Scientist: The target is the Ada DNA repair metal-binding domain-containing protein from an unclassified Pelagibacterium, possibly just one domain of it: MAEIIDVDHLYASVAARDRAYLGQAYVGVRSTGIFCTMGCPSRTPLKKNCRFFETVEDCVAAGFRACKRCRPEQ

The starting nanobody, numbered sequentially along its chain, is: QVQLQESGGGTVQPGGSLKLSCSAAPEYSSRIGSMGWFRQAPGQEREFVAGIRLRRGYTYYADSVKGRFTISRDNAMNAVYLQMNSVKAEDTAVYYCAASHGLITDDSDEYWDYWGQGTQVTVSS

Here is the predicted structure of the unmutated complex.
């Protein structure tokens, strides 16, 4: 099981659309206010705009809304 | 808005020990992913000291405090402690508790959502 401990590692997974973290981590994009699954097919955000979260509930509490393309809340 | 309460600051001799505490109200504990400590000395930028992922227990430390400070959490996952051992004059600072809905970042203060008011630690000989 992958440990979620390194922002650089998490961002590389976003850019690669790596499915290893599905259900274990989520990415919030500060520039859009949207959060996604780590495997979201949408355009890769800039690293500086990414925040990482363990749960959907954490993303919502931080003010992000769910991506309509990858539907991370479903 | 989450309120963070720090305690435990004070004066300590070089080589001594001090334990800082920080708690969030229990109704927010399920929404906090990480907690940690920053510090700021007069005329200096605020710097990361230590952080912990509350649910997983993973810890991270600034190089300047590794081996001397230990961050820990309580069982309810709404409070953290900073055990400061072998303190040095350069540890003198205001220590701020911080909390985030997200995961730890090593030195970026822009990802921390909530901050305490700070507690003074003074190391004096």
């Amino acid at each position: 099981m992958a440990e979620i401990i390194d922002v650089d590692h998490l961002y590389a997974s976003v850019a690669a659309r790596d499915r290893a973290y599905l259900g274990q981590a989520y990415v919030g994009v500060r520039s859009t206010g949207i959060f996604c699954t780590m495997g979201c097919p949408s355009r890769t955000p800039l690293k500086k705009n990414c925040r990482f979260f363990e749960t959907v509930e954490d993303c919502v509490a931080a003010g992000f809304r769910a991506c309509k393309r990858c539907r991370p809340e479903q | 808005q989450v309120q963070l309460q720090e305690s435990g600051g004070g004066t300590v001799q070089p080589g001594g020990s001090l334990k800082l505490s920080c708690s969030a109200a229990p109704e927010y504990s399920s929404r906090i992913g990480s907690m940690g400590w920053f510090r700021q000395a007069p005329g200096q930028e605020r710097e990361f000291v230590a952080g912990i992922r509350l649910r997983r227990g993973y810890t991270y430390y600034a190089d300047s405090v590794k081996g001397r400070f230990t961050i820990s959490r309580d069982n309810a996952m709404n409070a953290v402690y900073l055990q400061m051992n072998s303190v040095k004059a350069e540890d003198t600072a205001v220590y701020y508790c911080a909390a985030s809905h997200g995961l730890i970042t090593d030195d970026s203060d822009e990802y921390w959502d909530y901050w305490g008011q700070g507690t003074q630690v003074t190391v004096s000989s």

Every structure and effect on binding discussed here is a computed prediction, not a measurement.

What does Arg55Tyr do in the binder's CDR2?

Colleague: It gives a large predicted loss. Arg55 forms salt bridges with the target's Glu54 and Asp58, and a neutral tyrosine cannot supply that charge pairing. This is a plausible cause, but the variant cannot be placed reliably on the target, so its contacts are unknown.

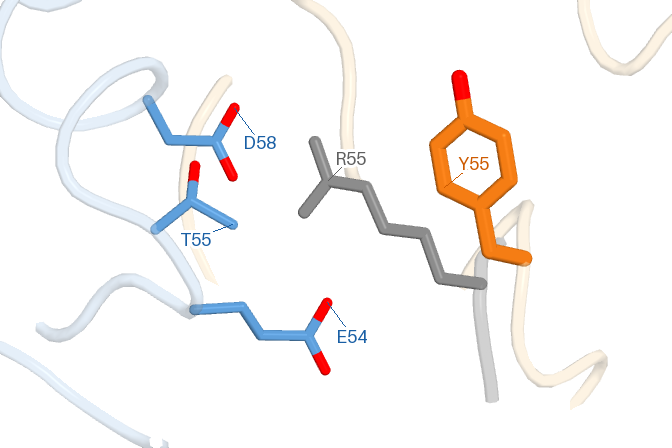
Arg55Tyr is shown with the old side chain gray, the new one orange, and target Glu54, Thr55 and Asp58 blue. Here and below, any dashes link polar atoms that lie close in one sampled model; a bond that most other predictions lack is treated as absent in the text.

Scientist: What about Arg55His together with His101Leu in CDR3?

Colleague: The pair is predicted to bind worse. His55 loses both salt bridges. Leu101 rests against target Phe64, whereas the histidine lies against Phe53, Ala61 and Ala62. The binder shifts, pairing its Arg56 with target Asp58 but breaking the links from Ser100 to target Arg51 and from Glu110 to target Arg30. Neither substitution can be blamed alone.

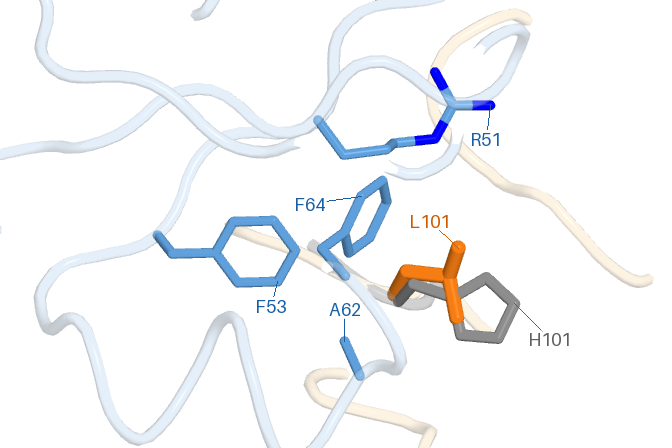
His101Leu is shown near target Arg51, Phe53, Ala62 and Phe64, with the old binder laid onto the new pose.

Scientist: And Arg53Asn in CDR2 with Glu110Trp in CDR3?

Colleague: Predicted affinity is about the same. Position 53 gives up its salt bridge to target Glu54, and position 110 its bridge to target Arg30. The tryptophan instead spreads over target Arg30, Asn49, Cys50 and Arg51, so added surface contact may offset the lost charge pairs. The starting design remains the parent.

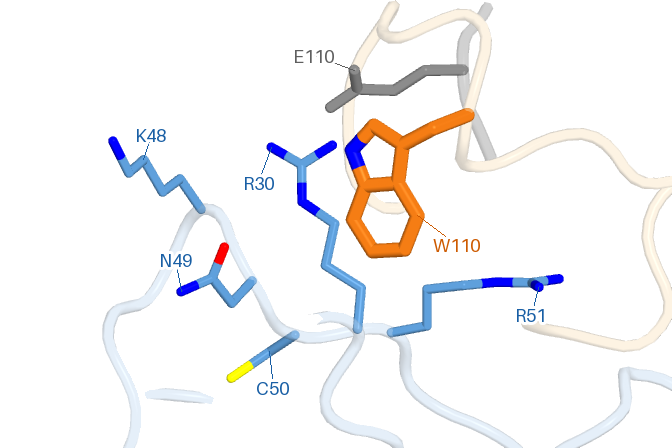
Glu110Trp is shown with target Arg30 and Lys48 through Arg51.

Scientist: How does Tyr58Phe in CDR2 fare alongside Glu110Gln?

Colleague: The calculation has no real preference, so neither is kept. Neither ring at binder position 58 makes lasting contact with the target. Gln110 still lies against target Arg30 without the salt bridge, suggesting that this charge is dispensable in this parent.

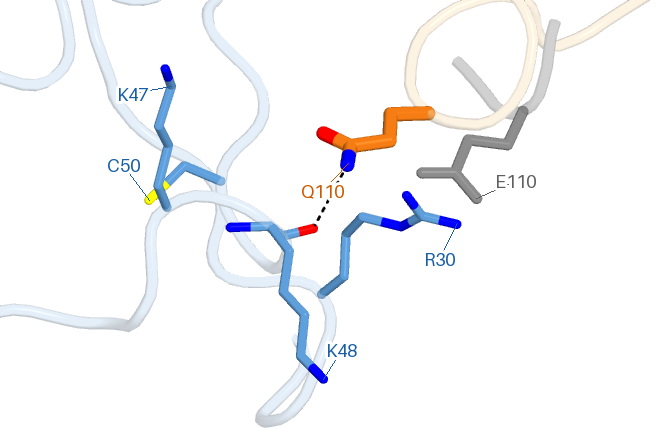
Glu110Gln is shown with target Arg30, Lys47, Lys48 and Cys50.

Scientist: What happens with Tyr111Asp in CDR3?

Colleague: It is predicted to boost binding, and this design becomes the parent. The tyrosine leans on target Arg30 and Arg51 and hydrogen-bonds to the backbone of Lys48. Aspartate gives up that bond but forms salt bridges with both arginines, while its backbone keeps a hydrogen bond to Arg51. A compact negative group seems to suit this positive patch better than an aromatic ring.

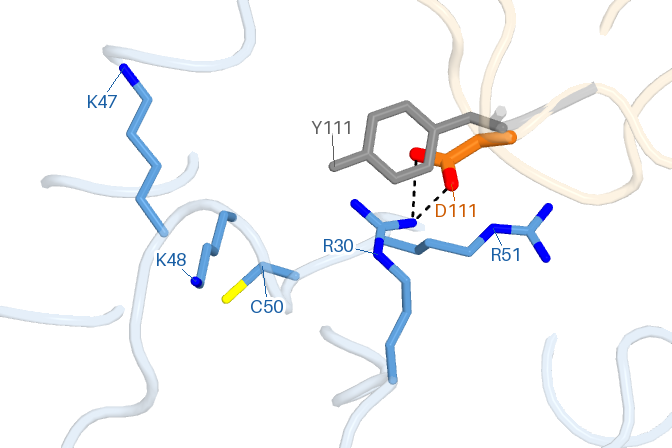
Tyr111Asp is shown with target Arg30, Lys48, Arg51 and their neighbors.

Scientist: What does Arg56Pro in CDR2 do to that parent?

Colleague: Predicted affinity is lower. Arg56 only grazes target Glu54, and proline makes no stable contact. Binder Arg31 also loses its contact with target Ala61. Proline restricts the backbone, so it may disturb the loop carrying Arg55, and removing a positive charge near an acidic patch could also matter.

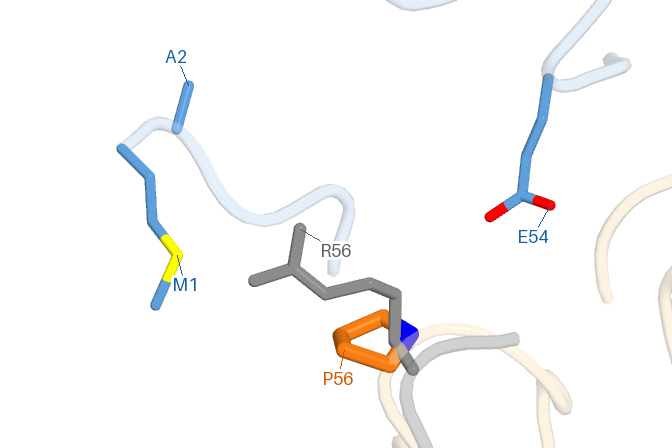
Arg56Pro is shown with target Met1, Ala2 and Glu54.

Scientist: Suppose Ser30Arg in CDR1 comes with Gly102His in CDR3?

Colleague: That step is strongly disfavored by the calculation. Binder position 30 just brushes target Asp58 either way. His102 presses against target Arg51 and Phe53, which the glycine hardly reaches, but Ser100 and the Asp111 backbone lose their hydrogen bonds to Arg51. Glu110 also loses its salt bridge to target Arg30. Crowding at 102 is a reasonable guess, though the two substitutions are not separated.

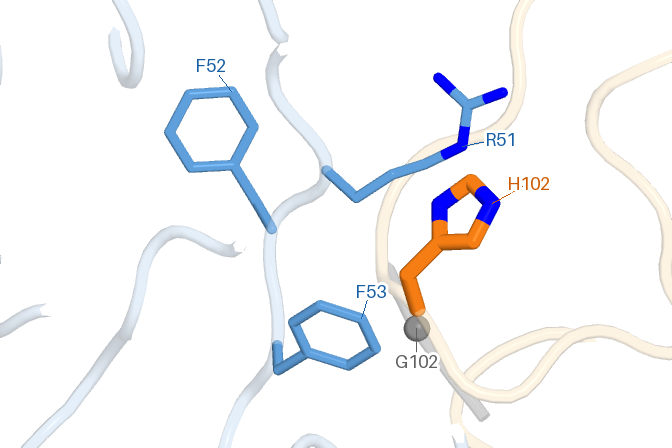
Gly102His is shown with target Arg51, Phe52 and Phe53.

Scientist: And Gly33Ala in CDR1 with Ile104Val in CDR3?

Colleague: Together they give a predicted gain, and both pass into the new parent. Gly33 lightly touches target Glu54, and alanine adds an equally faint contact with Asp58. Neither residue at 104 consistently meets the target. These contacts do not explain the gain or show which substitution is responsible.

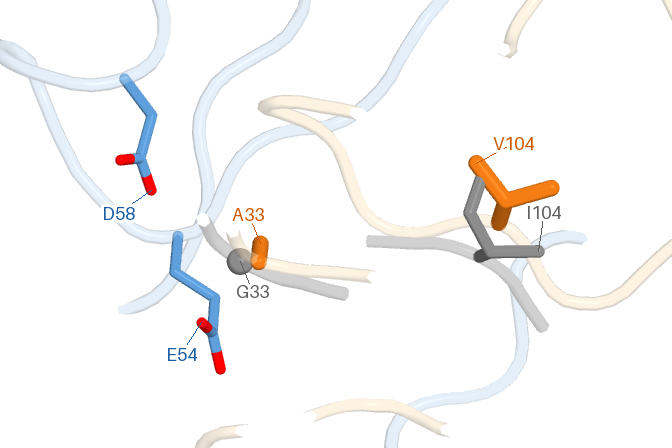
Gly33Ala and Ile104Val are shown with target Glu54 and Asp58.

Scientist: Back in CDR2, what about Arg56Tyr?

Colleague: It is predicted to diminish binding. Arginine skims the target's Glu3 and Glu54, while tyrosine skims Met1 and Glu54, and binder Arg31 again leaves target Ala61. Since both proline and tyrosine are disfavored, a positive charge here may help even without a close salt bridge.

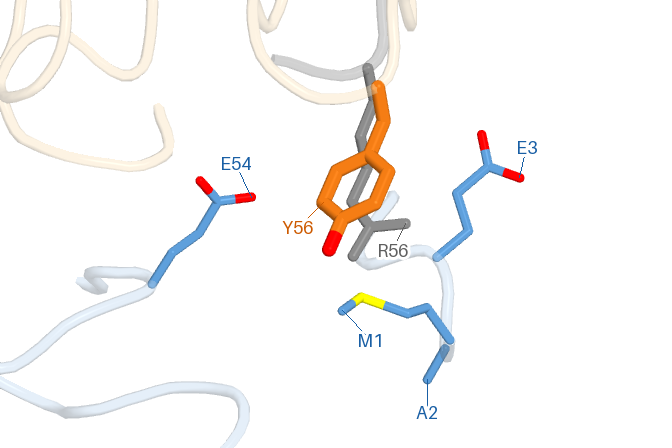
Arg56Tyr is shown with target Met1, Ala2, Glu3 and Glu54.

Scientist: What comes of Ser30Thr in CDR1 plus Asp113Gln in CDR3?

Colleague: A predicted loss. Thr30 drops a marginal contact with target Asp58, and Gln113 trades a salt bridge to target Arg51 for a slight touch on Ala62. Ser100 and the Asp111 backbone lose their hydrogen bonds to Arg51, and Asp111 its bridge to target Arg30. Asp113 may organize this network, although this step alone cannot assign the effect.

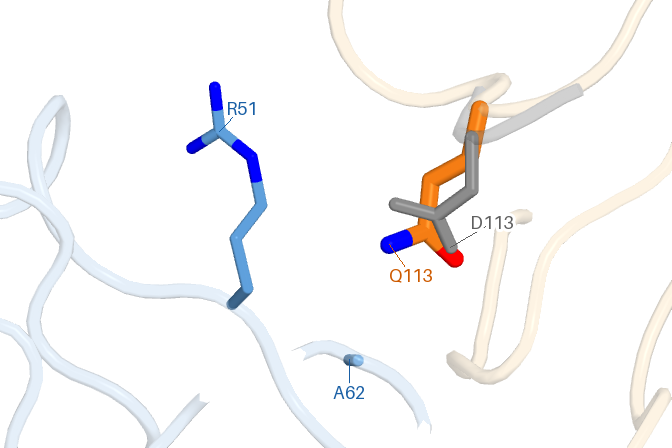
Asp113Gln is shown with target Arg51 and Ala62.

Scientist: How does Asp111Gln compare with the parent?

Colleague: It is predicted to bind worse. The backbone hydrogen bond to target Arg51 survives, but the salt bridges to target Arg30 and Arg51 disappear. Glutamine is polar, yet longer and uncharged, which supports the idea that this site prefers a carboxylate.

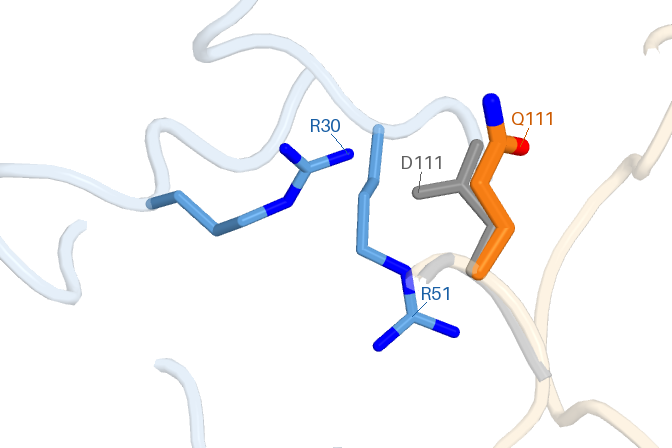
Asp111Gln is shown with target Arg30 and Arg51.

Scientist: And Arg53Gly in CDR2?

Colleague: The calculation disfavors it. In this parent, Arg53 hydrogen-bonds to the backbone of target Ile5, whereas glycine holds no contact. Binder Tyr58 now meets Ile5, but His101 leaves target Phe53 and Asp111 loses its bridge to target Arg51. A side chain at 53 may help seat the wider interface.

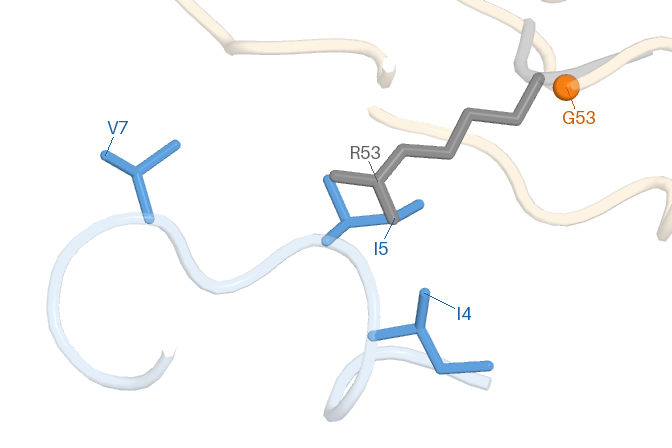
Arg53Gly is shown with target Ile4, Ile5 and Val7.

Scientist: What does Ser30Thr do by itself?

Colleague: Predicted binding is essentially unchanged, and the parent stays. Both small hydroxyl side chains merely brush target Asp58. This points to Asp113Gln as the likely source of the loss when the two are combined.

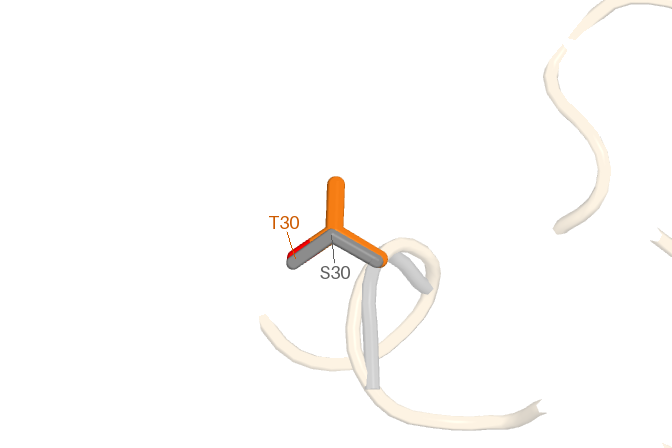
Ser30Thr is shown with no target residue close enough to draw.

Scientist: What about Arg53Leu?

Colleague: Predicted affinity is higher, making this the new parent. Leucine replaces the hydrogen bond to the backbone of target Ile5 with packing against that residue. Binder Arg56 also settles against Ile5, while Thr105 gains contact with target Asp6 and a hydrogen bond to the backbone of Val7. An aliphatic side chain probably suits the nonpolar isoleucine and lets nearby residues fit more closely.

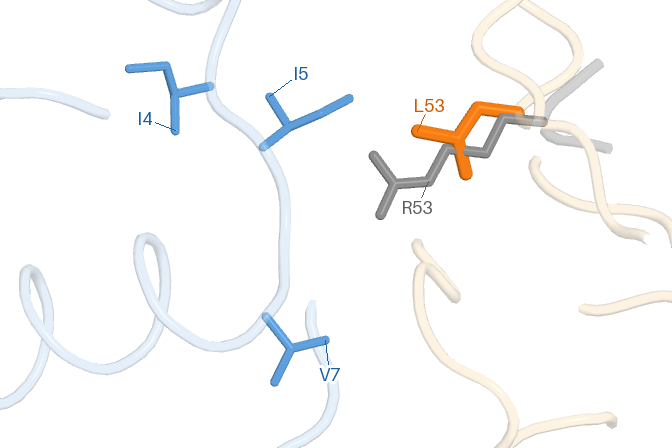
Arg53Leu is shown with target Ile4, Ile5 and Val7.

Scientist: How do Arg55Val and Asp111Asn fare together?

Colleague: They are predicted to bind far worse. Val55 loses the salt bridges to target Glu54 and Asp58. Asn111 hydrogen-bonds to target Arg30 and keeps the backbone bond to Arg51, but forms neither salt bridge. Binder Arg31 also comes away from target Glu57 and Ala61. Removing charge pairing at two patches probably explains the large loss, though each substitution's share is unknown.

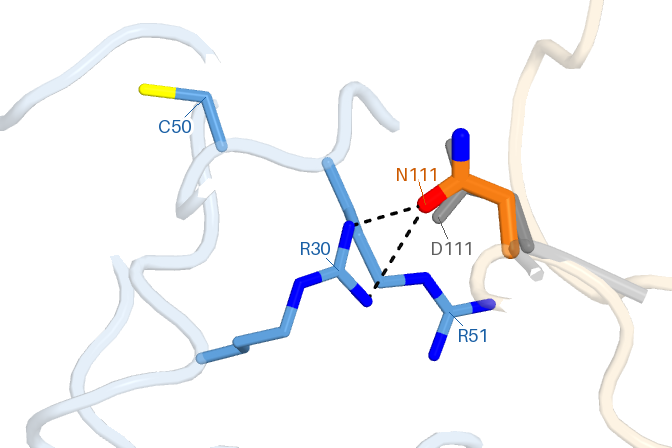
Asp111Asn is shown with target Arg30, Cys50 and Arg51.

Scientist: And Leu103Ser in CDR3?

Colleague: That is a predicted loss. Serine keeps the backbone-to-backbone hydrogen bond with target Phe52, but lacks leucine's packing against Phe52, Phe53 and Glu54. Binder His101 also leaves Phe53, and contacts near the target's N-terminus rearrange. Nonpolar bulk appears to contribute something the backbone bond cannot replace.

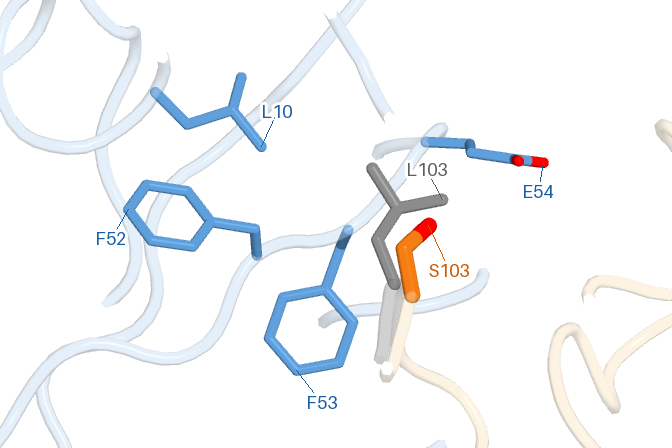
Leu103Ser is shown with target Leu10, Phe52, Phe53 and Glu54.

Scientist: What does Glu110Asn do?

Colleague: It lowers predicted affinity. Glutamate both lies along target Arg30 and forms a salt bridge with it, while the shorter asparagine scarcely reaches it. Glutamine and tryptophan preserve packing and are tolerated, so reach may matter more than charge. However, those steps involve an earlier parent and a second substitution each.

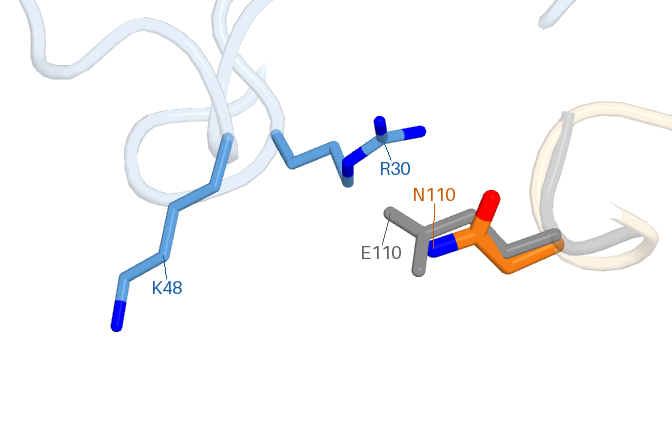
Glu110Asn is shown with target Arg30 and Lys48.

Scientist: And Leu53Phe?

Colleague: It is disfavored by the calculation. Phenylalanine still contacts target Ile5, and binder Tyr58 joins it, but Leu103 comes off target Phe53. Thr105 now rests against target Val7, losing the hydrogen bond to its backbone and the contact with Asp6. The larger, rigid ring may upset the fit that leucine allows.

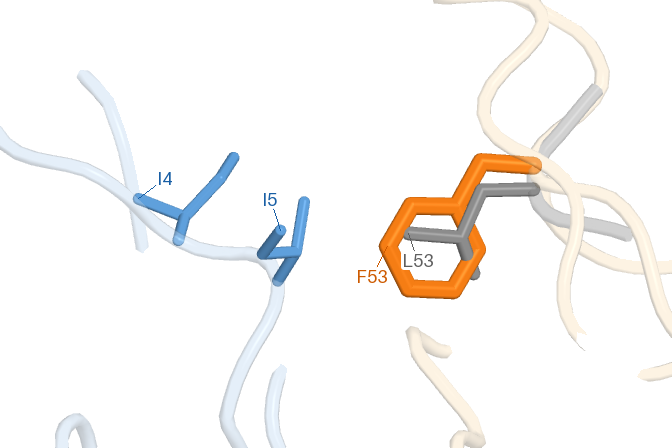
Leu53Phe is shown with target Ile4 and Ile5.

Scientist: Which design comes out best overall?

Colleague: The one carrying Gly33Ala, Arg53Leu, Ile104Val and Tyr111Asp. It is predicted to bind far better than the start, with a confidently modelled interface. Its sequence is: QVQLQESGGGTVQPGGSLKLSCSAAPEYSSRIASMGWFRQAPGQEREFVAGILLRRGYTYYADSVKGRFTISRDNAMNAVYLQMNSVKAEDTAVYYCAASHGLVTDDSDEDWDYWGQGTQVTVSS

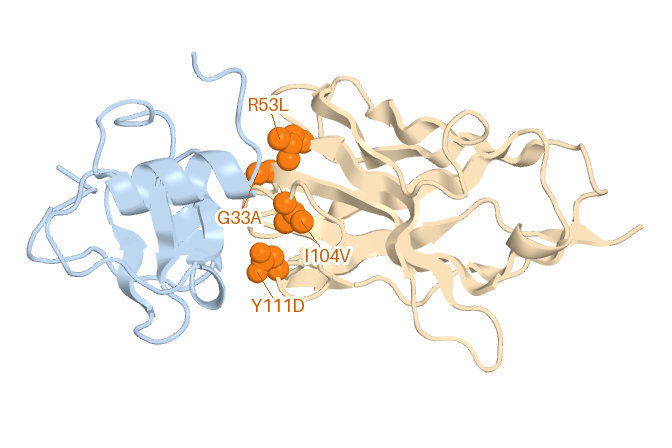
The final complex is shown with the target pale blue, the binder pale orange, and side chains that differ from the start as orange spheres.

Scientist: So what does this target want from a binder?

Colleague: The predictions favor complementary charges at two patches. The target's Arg30 and Arg51 are best met by aspartates at binder positions 111 and 113, supported by Ser100's hydrogen bond and a side chain at 110 long enough to reach Arg30. The target's Glu54 and Asp58 favor arginine at binder position 55, with another beside it at 56.

They also favor well-fitted packing. Binder Leu103 covers target Phe52 and Phe53 while pairing with the backbone of Phe52, and His101 lies against target Phe53, Ala61 and Ala62. At binder position 53, a medium-sized aliphatic side chain suits target Ile5.

The predictions argue against neutralizing binder positions 55, 56, 111 and probably 113, shortening 103 or 110, and putting glycine or phenylalanine at 53. More tentatively, they favor leaving Gly102 small, since added bulk there accompanies the loss of hydrogen bonds to target Arg51.